# An antibody Fv against bacterial SpoVG

Let's begin with an aspartate. It sits at the end of a helix in our target, the putative bacterial septation protein SpoVG, where our antibody surrounds it with arginine, tyrosine and valine side chains. Every structure and every effect on binding here comes from a prediction model's assessment, and none is measured.

The target: MEITDVRVRKLTNTGKMRALVSVTLDDAFVVHDIKVIEGEKGLFIAMPSRKASDGIFRDIAHPINTETRNIMQKLILDSYIKSLDEPDDVVTSSKEAEKVEVLV

The starting design: VH: EVQLVESGGGLVQPGGSLRLSCAASGFNIIYAYIHWVRQAPGKGLEWIGEIDADKGTANVHEKFKDRFTISVDKAKNSAYLQMNSLRAEDTAVYYCTRTYKYVPPYLQRTVWGQGTLVTVSS VL: DIQLTQSPSSLSASVGDRVTITCRASESIIDDGNNYLQWYQQKPGKAPKLLIYAASILESGVPSRFSGSGSGTDFTLTISSLQPEDFATYYCQQFLSPLTFGQGTKLEIK

A model of the two together, with the target as the first chain:
């Protein structure tokens, strides 16, 4: 499974939620409403969720292993940070977003 | 194009005041900390302070707190350094620089201005 | 404040030499596994130019002869084959806590 596009819509004046993101998988499937959130320890992503009948929010779509979650978060955050160097009302598309080069 | 431009430097007498400006373009200042850094002739880089441009809260180094104030004008996408009670040792090039808030260091996109010269002399 | 101490304070070297500059932090500058260290080059009359961020990642457009290494408190900038345009002063800088800079290392070409 490969992330083939990341589209970022920056949000202003919305407190801790900084962006809405759509991710395209294998040029074939899109996940909407991924959120970039300002947390105490920095930025993180939250998957789209829905309130279940028991009142608990559950993710509609999510990565099922840690490796995939980490790759997805790094790509999304990189795309978000790049979007900060652009006007706030522009949706940013990252068709080249396959892998983030990270040094340990 | 992301750019920071400092202005307001010049010649001032000891005890005088000066206000420096840091005009940002190509990004919205509210995402950032804006830092002021100075460099005296032949000396190293010295951090003066920073401002969270969204909250307007400044953190000025203890060495400067009594004489220097940092502020922001979001509408002008600009930050300011107010310098009072200037001394000869405040003679330096003054830079502004930007770091994005909440960003891990491998994704940080630090930007520097070109600097503005302040000379404090009789 | 986190103090950064560079060594040496100055050095002279010839074109083609391998040059190593060290930076020691007074306390660890790691948070969540990431090093909050940058390296800058500054030529007379110019603003500092970012060379390396996150201790070891090369900034876009910086020649591959520059490299950074180290973690925690001990960091190194290396120039593998010195060129005439590398004559400058080099600074390390941390940004985990209020920004601080090393005192600088002046590199002179013989």
């Amino acid at each position: 499974m490969e992330i083939t596009d990341v589209r970022v819509r920056k949000l202003t004046n919305t407190g801790k939620m900084r962006a809405l993101v759509s991710v395209t998988l294998d040029d074939a499937f899109v996940v909407h409403d991924i959120k970039v959130i300002e947390g105490e320890k920095g930025l993180f992503i939250a998957m789209p969720s829905r309130k279940a009948s028991d009142g608990i929010f559950r993710d509609i779509a999510h990565p099922i292993n840690t490796e995939t979650r980490n790759i997805m978060q790094k790509l999304i955050l990189d795309s978000y940070i790049k979007s900060l160097d652009e006007p706030d009302d522009v949706v940013t598309s990252s068709k080249e977003a396959e892998k983030v080069e990270v040094l340990v | 194009e992301v750019q920071l431009v400092e202005s307001g430097g010049g010649l001032v007498q000891p005890g005088g005041s000066l206000r420096l400006s840091c005009a940002a373009s190509g990004f919205n200042i509210i995402y950032a900390y804006i830092h002021w850094v100075r460099q005296a002739p032949g000396k190293g880089l010295e951090w003066i302070g920073e401002i969270d441009a969204d909250k307007g809260t400044a953190n000025v180094h203890e060495k400067f707190k009594d004489r220097f104030t940092i502020s922001v004008d979001k509408a002008k996408n600009s930050a300011y350094l107010q310098m009072n009670s200037l001394r000869a040792e405040d003679t330096a090039v003054y830079y502004c620089t930007r770091t994005y808030k909440y960003v891990p260091p491998y994704l940080q996109r630090t930007v520097w201005g070109q600097g503005t010269l302040v000379t404090v002399s009789s | 404040d986190i103090q950064l101490t560079q060594s040496p304070s100055s050095l002279s070297a010839s074109v083609g030499d391998r040059v190593t500059i060290t930076c020691r932090a007074s306390e660890s500058i790691i948070d969540d596994g990431n090093n909050y260290l940058q390296w800058y080059q500054q030529k007379p009359g110019k603003a500092p130019k970012l060379l390396i961020y996150a201790a070891s990642i090369l900034e876009s457009g910086v020649p591959s002869r520059f490299s950074g290494s180290g973690s925690g408190t001990d960091f190194t900038l290396t120039i593998s084959s010195l060129q005439p345009e590398d004559f400058a002063t080099y600074y390390c800088q941390q940004f985990l806590s209020p920004l601080t800079f090393g005192q600088g290392t002046k590199l002179e070409i013989k």

HC and LC mark the binder's heavy and light chains, each numbered sequentially. Our aspartate, target Asp85, forms salt bridges with HC Arg98 and Arg109 and a hydrogen bond with HC Tyr100. Each step makes one or more swaps in the parent sequence, the best design so far.

## CDR-H1 and the middle of CDR-H3

Our first step combines HC F27I/Y102A with LC I57S, and it ranks far worse than the start. In the parent sequence, HC Phe27 grazes target Leu84 and Asp85, while HC Tyr102 lies against target Glu38, Gly42 and Leu43, hydrogen-bonding to the glutamate. LC Ile57 has no stable contact. The variant cannot be placed reliably, and we cannot blame any single swap.

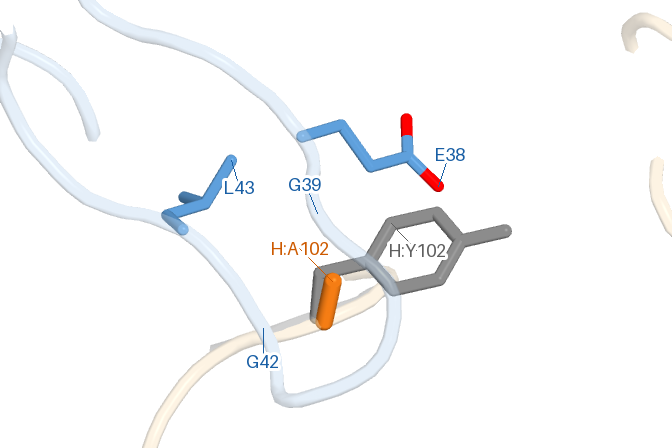
HC Y102A near target Glu38, Gly42 and Leu43, with the old side chain gray, the new one orange and target residues blue. These views use one predicted model apiece and draw its polar contacts as dashes; the text goes by what most predictions agree on, which may be fewer bonds.

Next comes HC F27P alone, and predicted affinity decreases sharply. No dependable complex emerges. Since the phenylalanine only brushes the target, its ring may serve to support CDR-H1, which proline would probably distort.

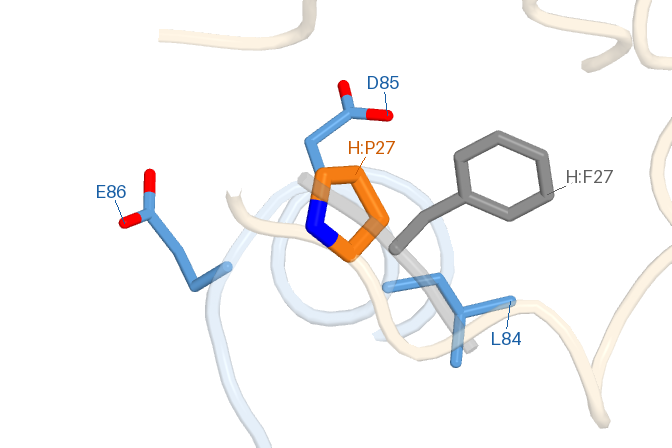
HC F27P beside target Leu84, Asp85 and Glu86.

HC G26T/F27L/Y102R scores far below the parent sequence. HC Gly26 and Phe27 skim the end of the target helix, and the swaps remove flexibility from one and a ring from the other. Arginine at HC 102 could in principle pair with target Glu38, but the binding geometry is too uncertain to tell.

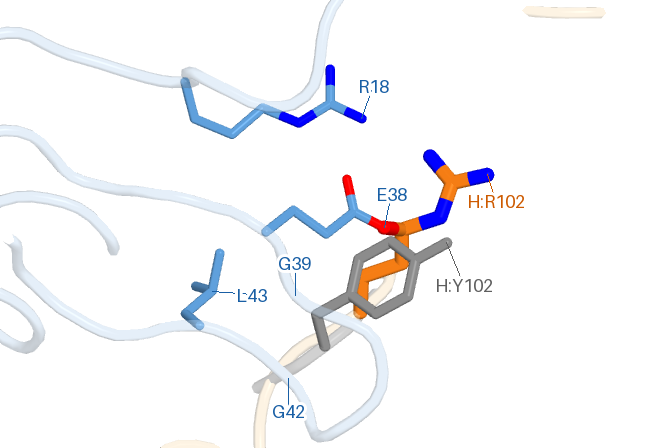
HC Y102R with target Arg18, Glu38 and Leu43.

With HC F27W/T110I, predicted affinity increases. HC Trp27 rests against target Asp85, which phenylalanine hardly reaches, while HC 110 makes no lasting contact before or after. Nearby, HC Arg109 gains packing against target Lys82, and HC Tyr100 loses its packing against Asp85. The larger ring plausibly helps, though the swaps are not separated. We carry both forward.

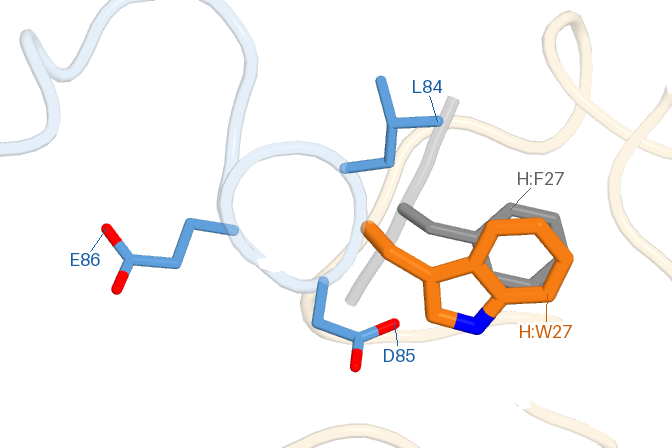
HC F27W beside target Leu84, Asp85 and Glu86.

## The face of the target helix

Now take HC Y31W/Y100I/L107V, which ranks far worse than the new parent sequence. Beforehand, HC Tyr31 touches target Leu84 and hydrogen-bonds to Asp88. HC Tyr100 covers target Ile81 and Leu84 and hydrogen-bonds to the helix end, and HC Leu107 meets target Leu77, Asp78 and Ile81. We get no trustworthy complex, but losing the hydroxyls and shortening the leucine could spoil this fit.

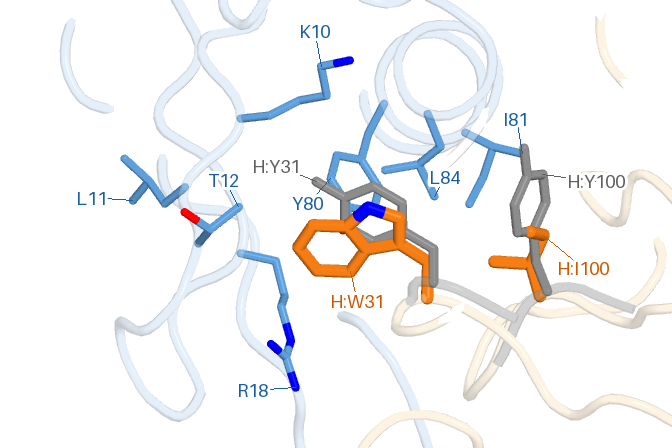
HC Y31W/Y100I with target residues including Tyr80, Ile81 and Leu84.

HC G26V/R109F underperforms badly in silico. HC Arg109 lies across target Ile81, Lys82 and Asp85 and pairs with the aspartate's charge, which phenylalanine cannot do. Valine may also strain the loop at HC Gly26. With no reliable placement for the variant, both remain guesses.

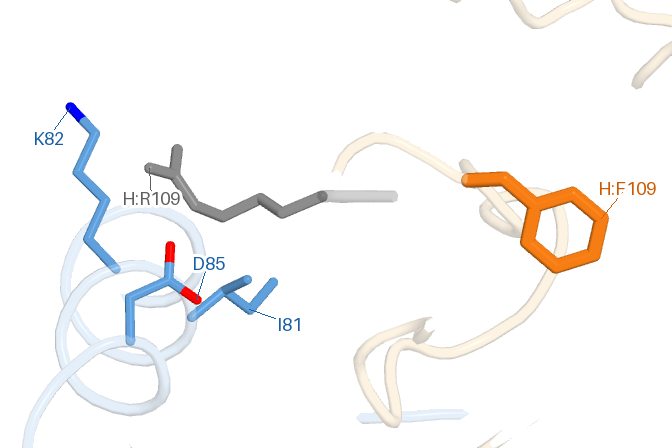
HC R109F, laid onto the earlier design's pose, with target Ile81, Lys82 and Asp85.

## The light chain and the neighbouring heavy loops

Our next step is LC F95S, and it scores above the parent sequence. Neither phenylalanine nor serine at this CDR-L3 position contacts the target consistently, so the contacts do not explain the gain. The serine stays.

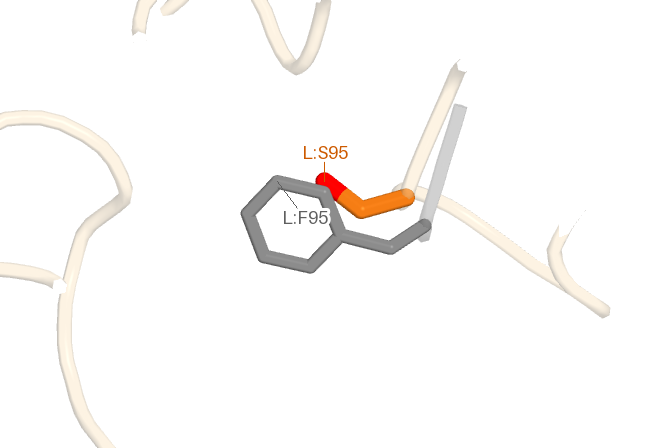
LC F95S, with no target residue close enough to draw.

Combine HC W27F/Y102G with LC D31K, and predicted affinity decreases steeply. HC 27 lets go of target Asp85. HC Gly102 keeps the backbone hydrogen bond to target Leu43 but gives up the tyrosine's other contacts, and HC Tyr100 loses its hold on target Ile81 and the Asp85 backbone. LC 31 reverses charge without engaging the target. The cost could lie with any of these swaps.

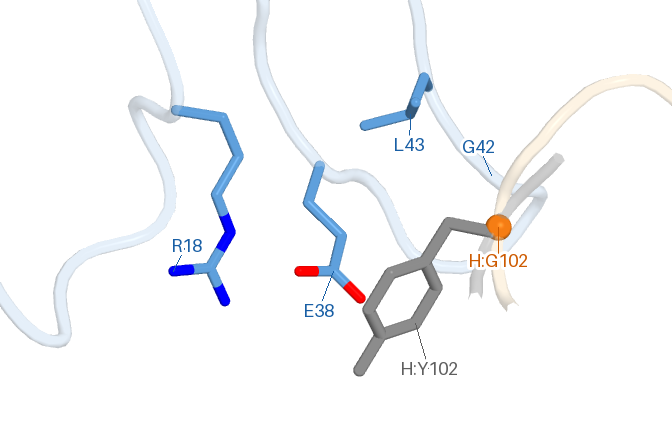
HC Y102G with target Arg18, Glu38, Gly42 and Leu43.

## The end of the helix

HC G26R/Y100N/Y106N ranks far worse. The binder shifts: HC Arg26 reaches target Pro87, Asp88 and Asp89, and HC Asp54 pairs with target Arg18. Meanwhile, HC Asn100 still touches target Leu84 but trades the tyrosine's hydrogen bonds for one to the Ile81 backbone. HC 106 leaves target Lys74, and HC Val2 and Trp27 leave Asp85. The new contacts apparently cannot repay those lost along the helix.

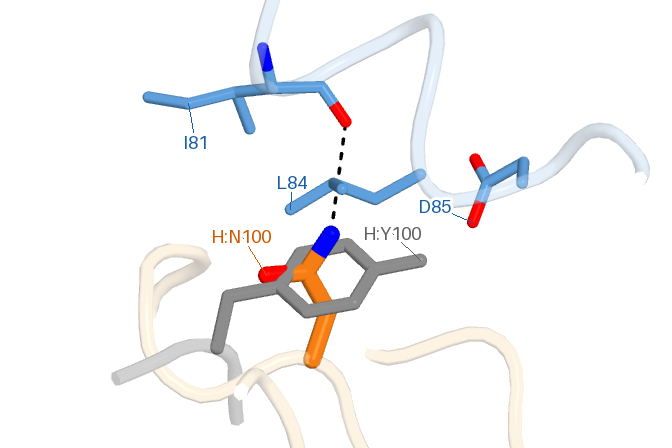
HC Y100N with target Ile81, Leu84 and Asp85.

Then we have HC R98K, which scores far below the parent sequence. The arginine forms a salt bridge with target Asp85, and with lysine no convincing complex appears. Both are positive, so the reach or the flat, hydrogen-bonding guanidinium group of arginine probably matters as well as its charge.

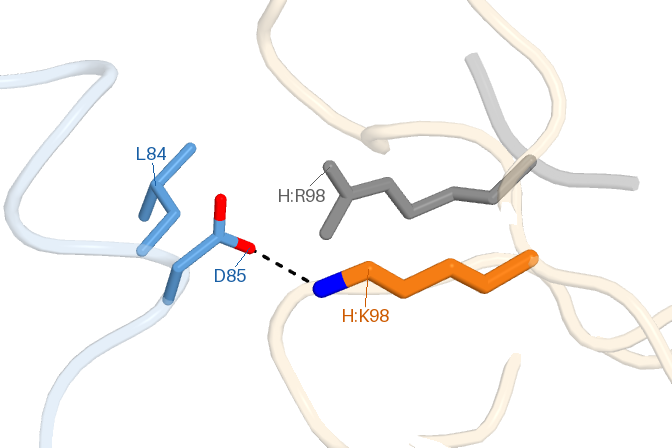
HC R98K beside target Leu84 and Asp85.

## Around the target strands

HC K101R/Y102G with LC I57L outperforms the parent sequence in silico. Where lysine has no stable contact, HC Arg101 packs against target Glu38 and forms a salt bridge with it. It also approaches the like charge of target Arg18, perhaps offset by a new bridge from HC Asp54 to Arg18. HC Gly102 retains the backbone bond to target Leu43, and LC 57 remains uninvolved.

Notice that Y102G has now appeared in both a loss and a gain. Here it may make room for the arginine, though no swap is isolated. All three are carried forward.

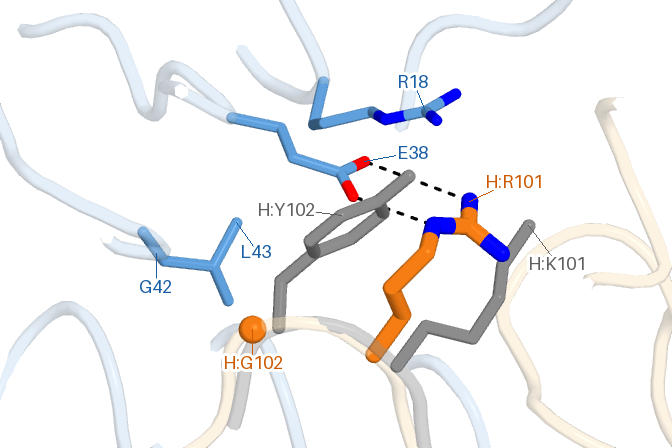
HC K101R/Y102G with target Arg18, Glu38, Gly42 and Leu43.

For HC R101Y/L107D, predicted affinity decreases greatly. Tyrosine cannot reproduce the salt bridge to target Glu38, and aspartate puts a negative charge where leucine meets target Leu77, Asp78 and Ile81. Either could explain why the variant finds no clear position.

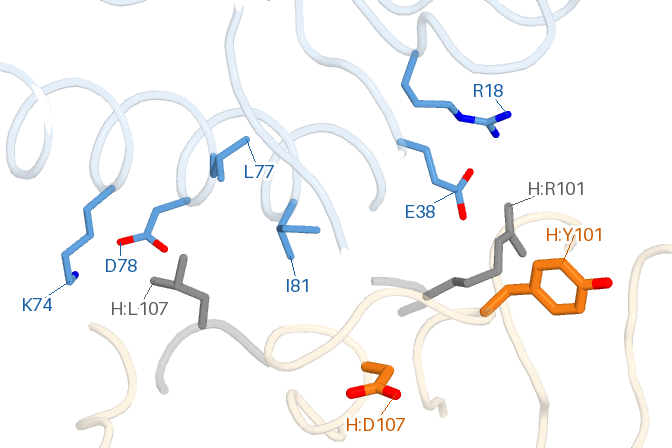
HC R101Y/L107D with target Glu38, Leu77, Asp78 and Ile81.

The step HC D54N/G102D/V103D ranks far worse. It neutralizes the partner of target Arg18, places an acid near target Glu38, and replaces the valine lying on target Ile81 with a charge. Repulsion and the cost of burying a carboxylate are plausible causes, but the modelled complex is too uncertain to check them.

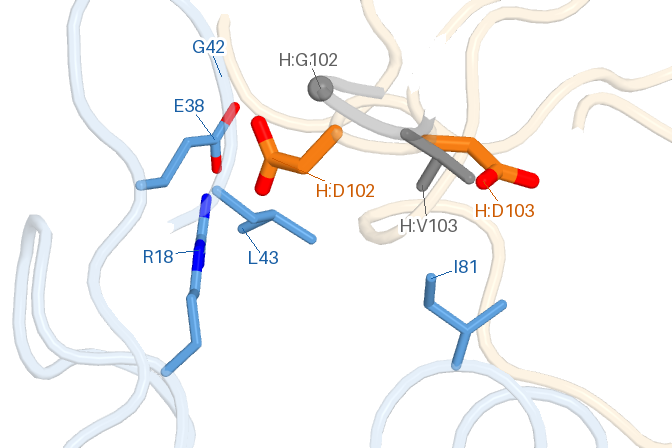
HC G102D/V103D, laid onto the earlier design's pose, with target Glu38, Leu43 and Ile81.

## CDR-L3 and the tyrosines on the helix

LC L99Q scores about level with the parent sequence, which we keep. Neither residue at this CDR-L3 position holds a target contact. The bridge between HC Asp54 and target Arg18 disappears, suggesting that it contributes little by itself.

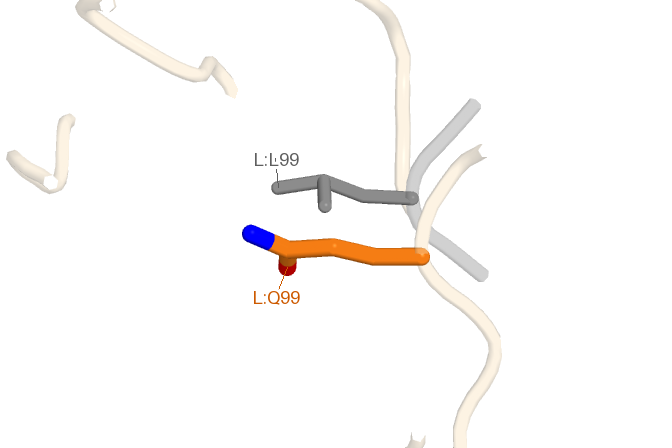
LC L99Q, with no target residue near enough to show.

Next is HC Y31W/Y100N, which underperforms in silico by a wide margin. In the parent sequence both tyrosines lean on target Leu84, with HC Tyr31 hydrogen-bonding to target Asp88 and HC Tyr100 to target Asp85. The variant's placement is unresolved, but a bulkier tryptophan and a shorter asparagine may be unable to supply this mix of packing and hydrogen bonding. Neither swap is tested alone, so we cannot divide the cost between them.

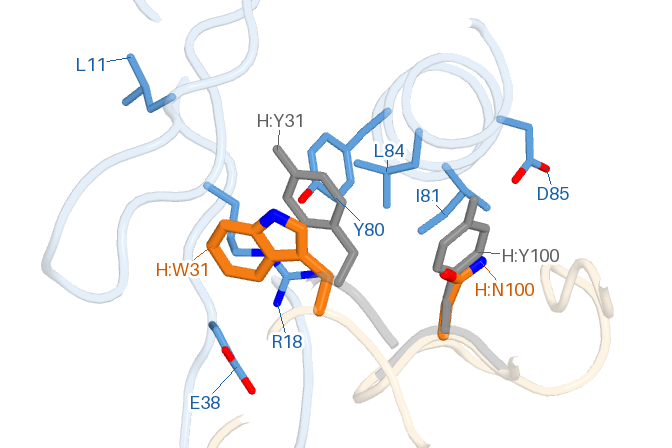
HC Y31W/Y100N with target residues including Ile81, Leu84 and Asp85.

## The charged edge of the site

With HC G102K, predicted affinity is essentially unchanged. Lysine keeps glycine's backbone bond to target Leu43, and adds a salt bridge to Glu38 and hydrogen bonds to the backbone of target Gly39 and Glu40. But HC Arg101 loses Glu38, and HC Asp54 loses target Arg18. The neighbouring positive residues seem to compete for the same glutamate. We keep the glycine.

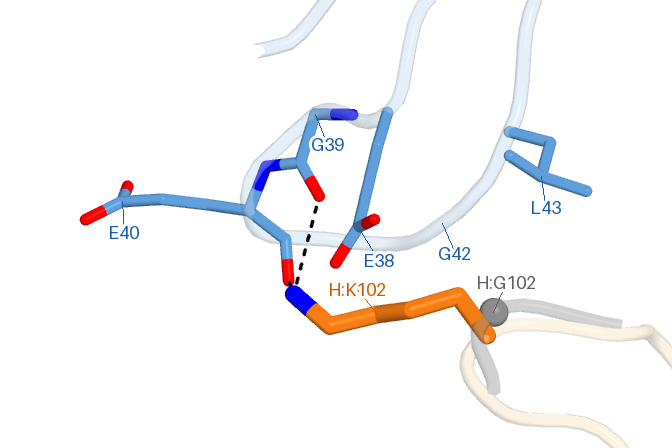
HC G102K with target Glu38, Gly39, Glu40, Gly42 and Leu43.

HC D54R/R101N ranks worse than the parent sequence. Where aspartate pairs with target Arg18, HC Arg54 brings a like charge up against it, although it also hydrogen-bonds to the backbone of target Asn13. HC Asn101 only grazes target Glu38, so that salt bridge goes too. Small gains in packing against target Lys10 and Thr12 apparently do not make up for the poorer match of charges.

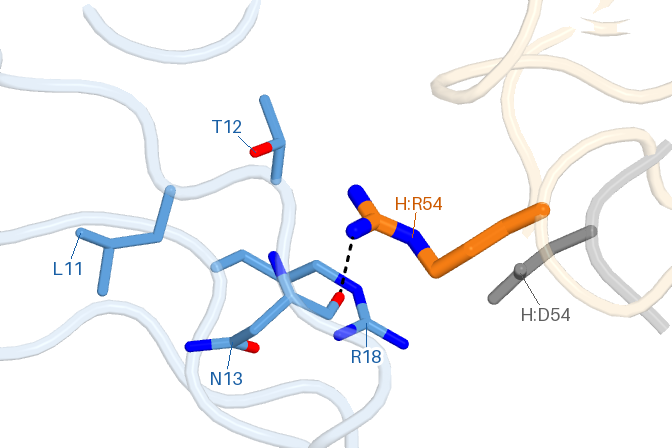
HC D54R with target Leu11, Thr12, Asn13 and Arg18.

## The whole interface

Our best design carries HC F27W/K101R/Y102G/T110I and LC I57L/F95S. It ranks far better than the start, and its interface is predicted with moderate confidence.

Its sequence: VH: EVQLVESGGGLVQPGGSLRLSCAASGWNIIYAYIHWVRQAPGKGLEWIGEIDADKGTANVHEKFKDRFTISVDKAKNSAYLQMNSLRAEDTAVYYCTRTYRGVPPYLQRIVWGQGTLVTVSS VL: DIQLTQSPSSLSASVGDRVTITCRASESIIDDGNNYLQWYQQKPGKAPKLLIYAASLLESGVPSRFSGSGSGTDFTLTISSLQPEDFATYYCQQSLSPLTFGQGTKLEIK

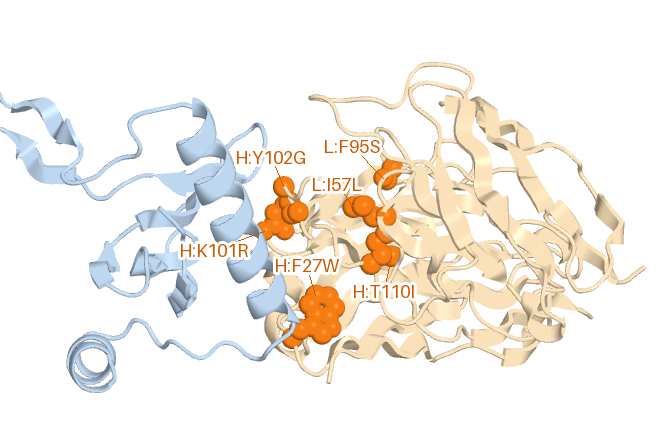
The whole final complex, with the target pale blue, the binder pale orange and the side chains that differ from the start as orange spheres.

So what does this target want from a binder? The predictions favor a heavy chain that surrounds target Asp85, with arginines at HC 98 and 109, tyrosine at HC 100 and a large aromatic ring at HC 27. Along the helix, they favor hydrophobic side chains at HC 103 and 107 against target Ile81, and a tyrosine at HC 31 that reaches both target Leu84 and Asp88. At the strands, one positive partner for target Glu38 appears to be enough, alongside a backbone hydrogen bond from HC 102 to target Leu43. Serine at LC 95 is favored too, for reasons the contacts do not show.

The clearest things to avoid are proline at HC 27 and lysine at HC 98, each of which sharply lowers predicted affinity on its own. With less certainty, because the swaps come in groups, the predictions also disfavor replacing the tyrosines at HC 31 and 100, putting acids at HC 102, 103 or 107, and facing target Arg18 with a positive charge at HC 54.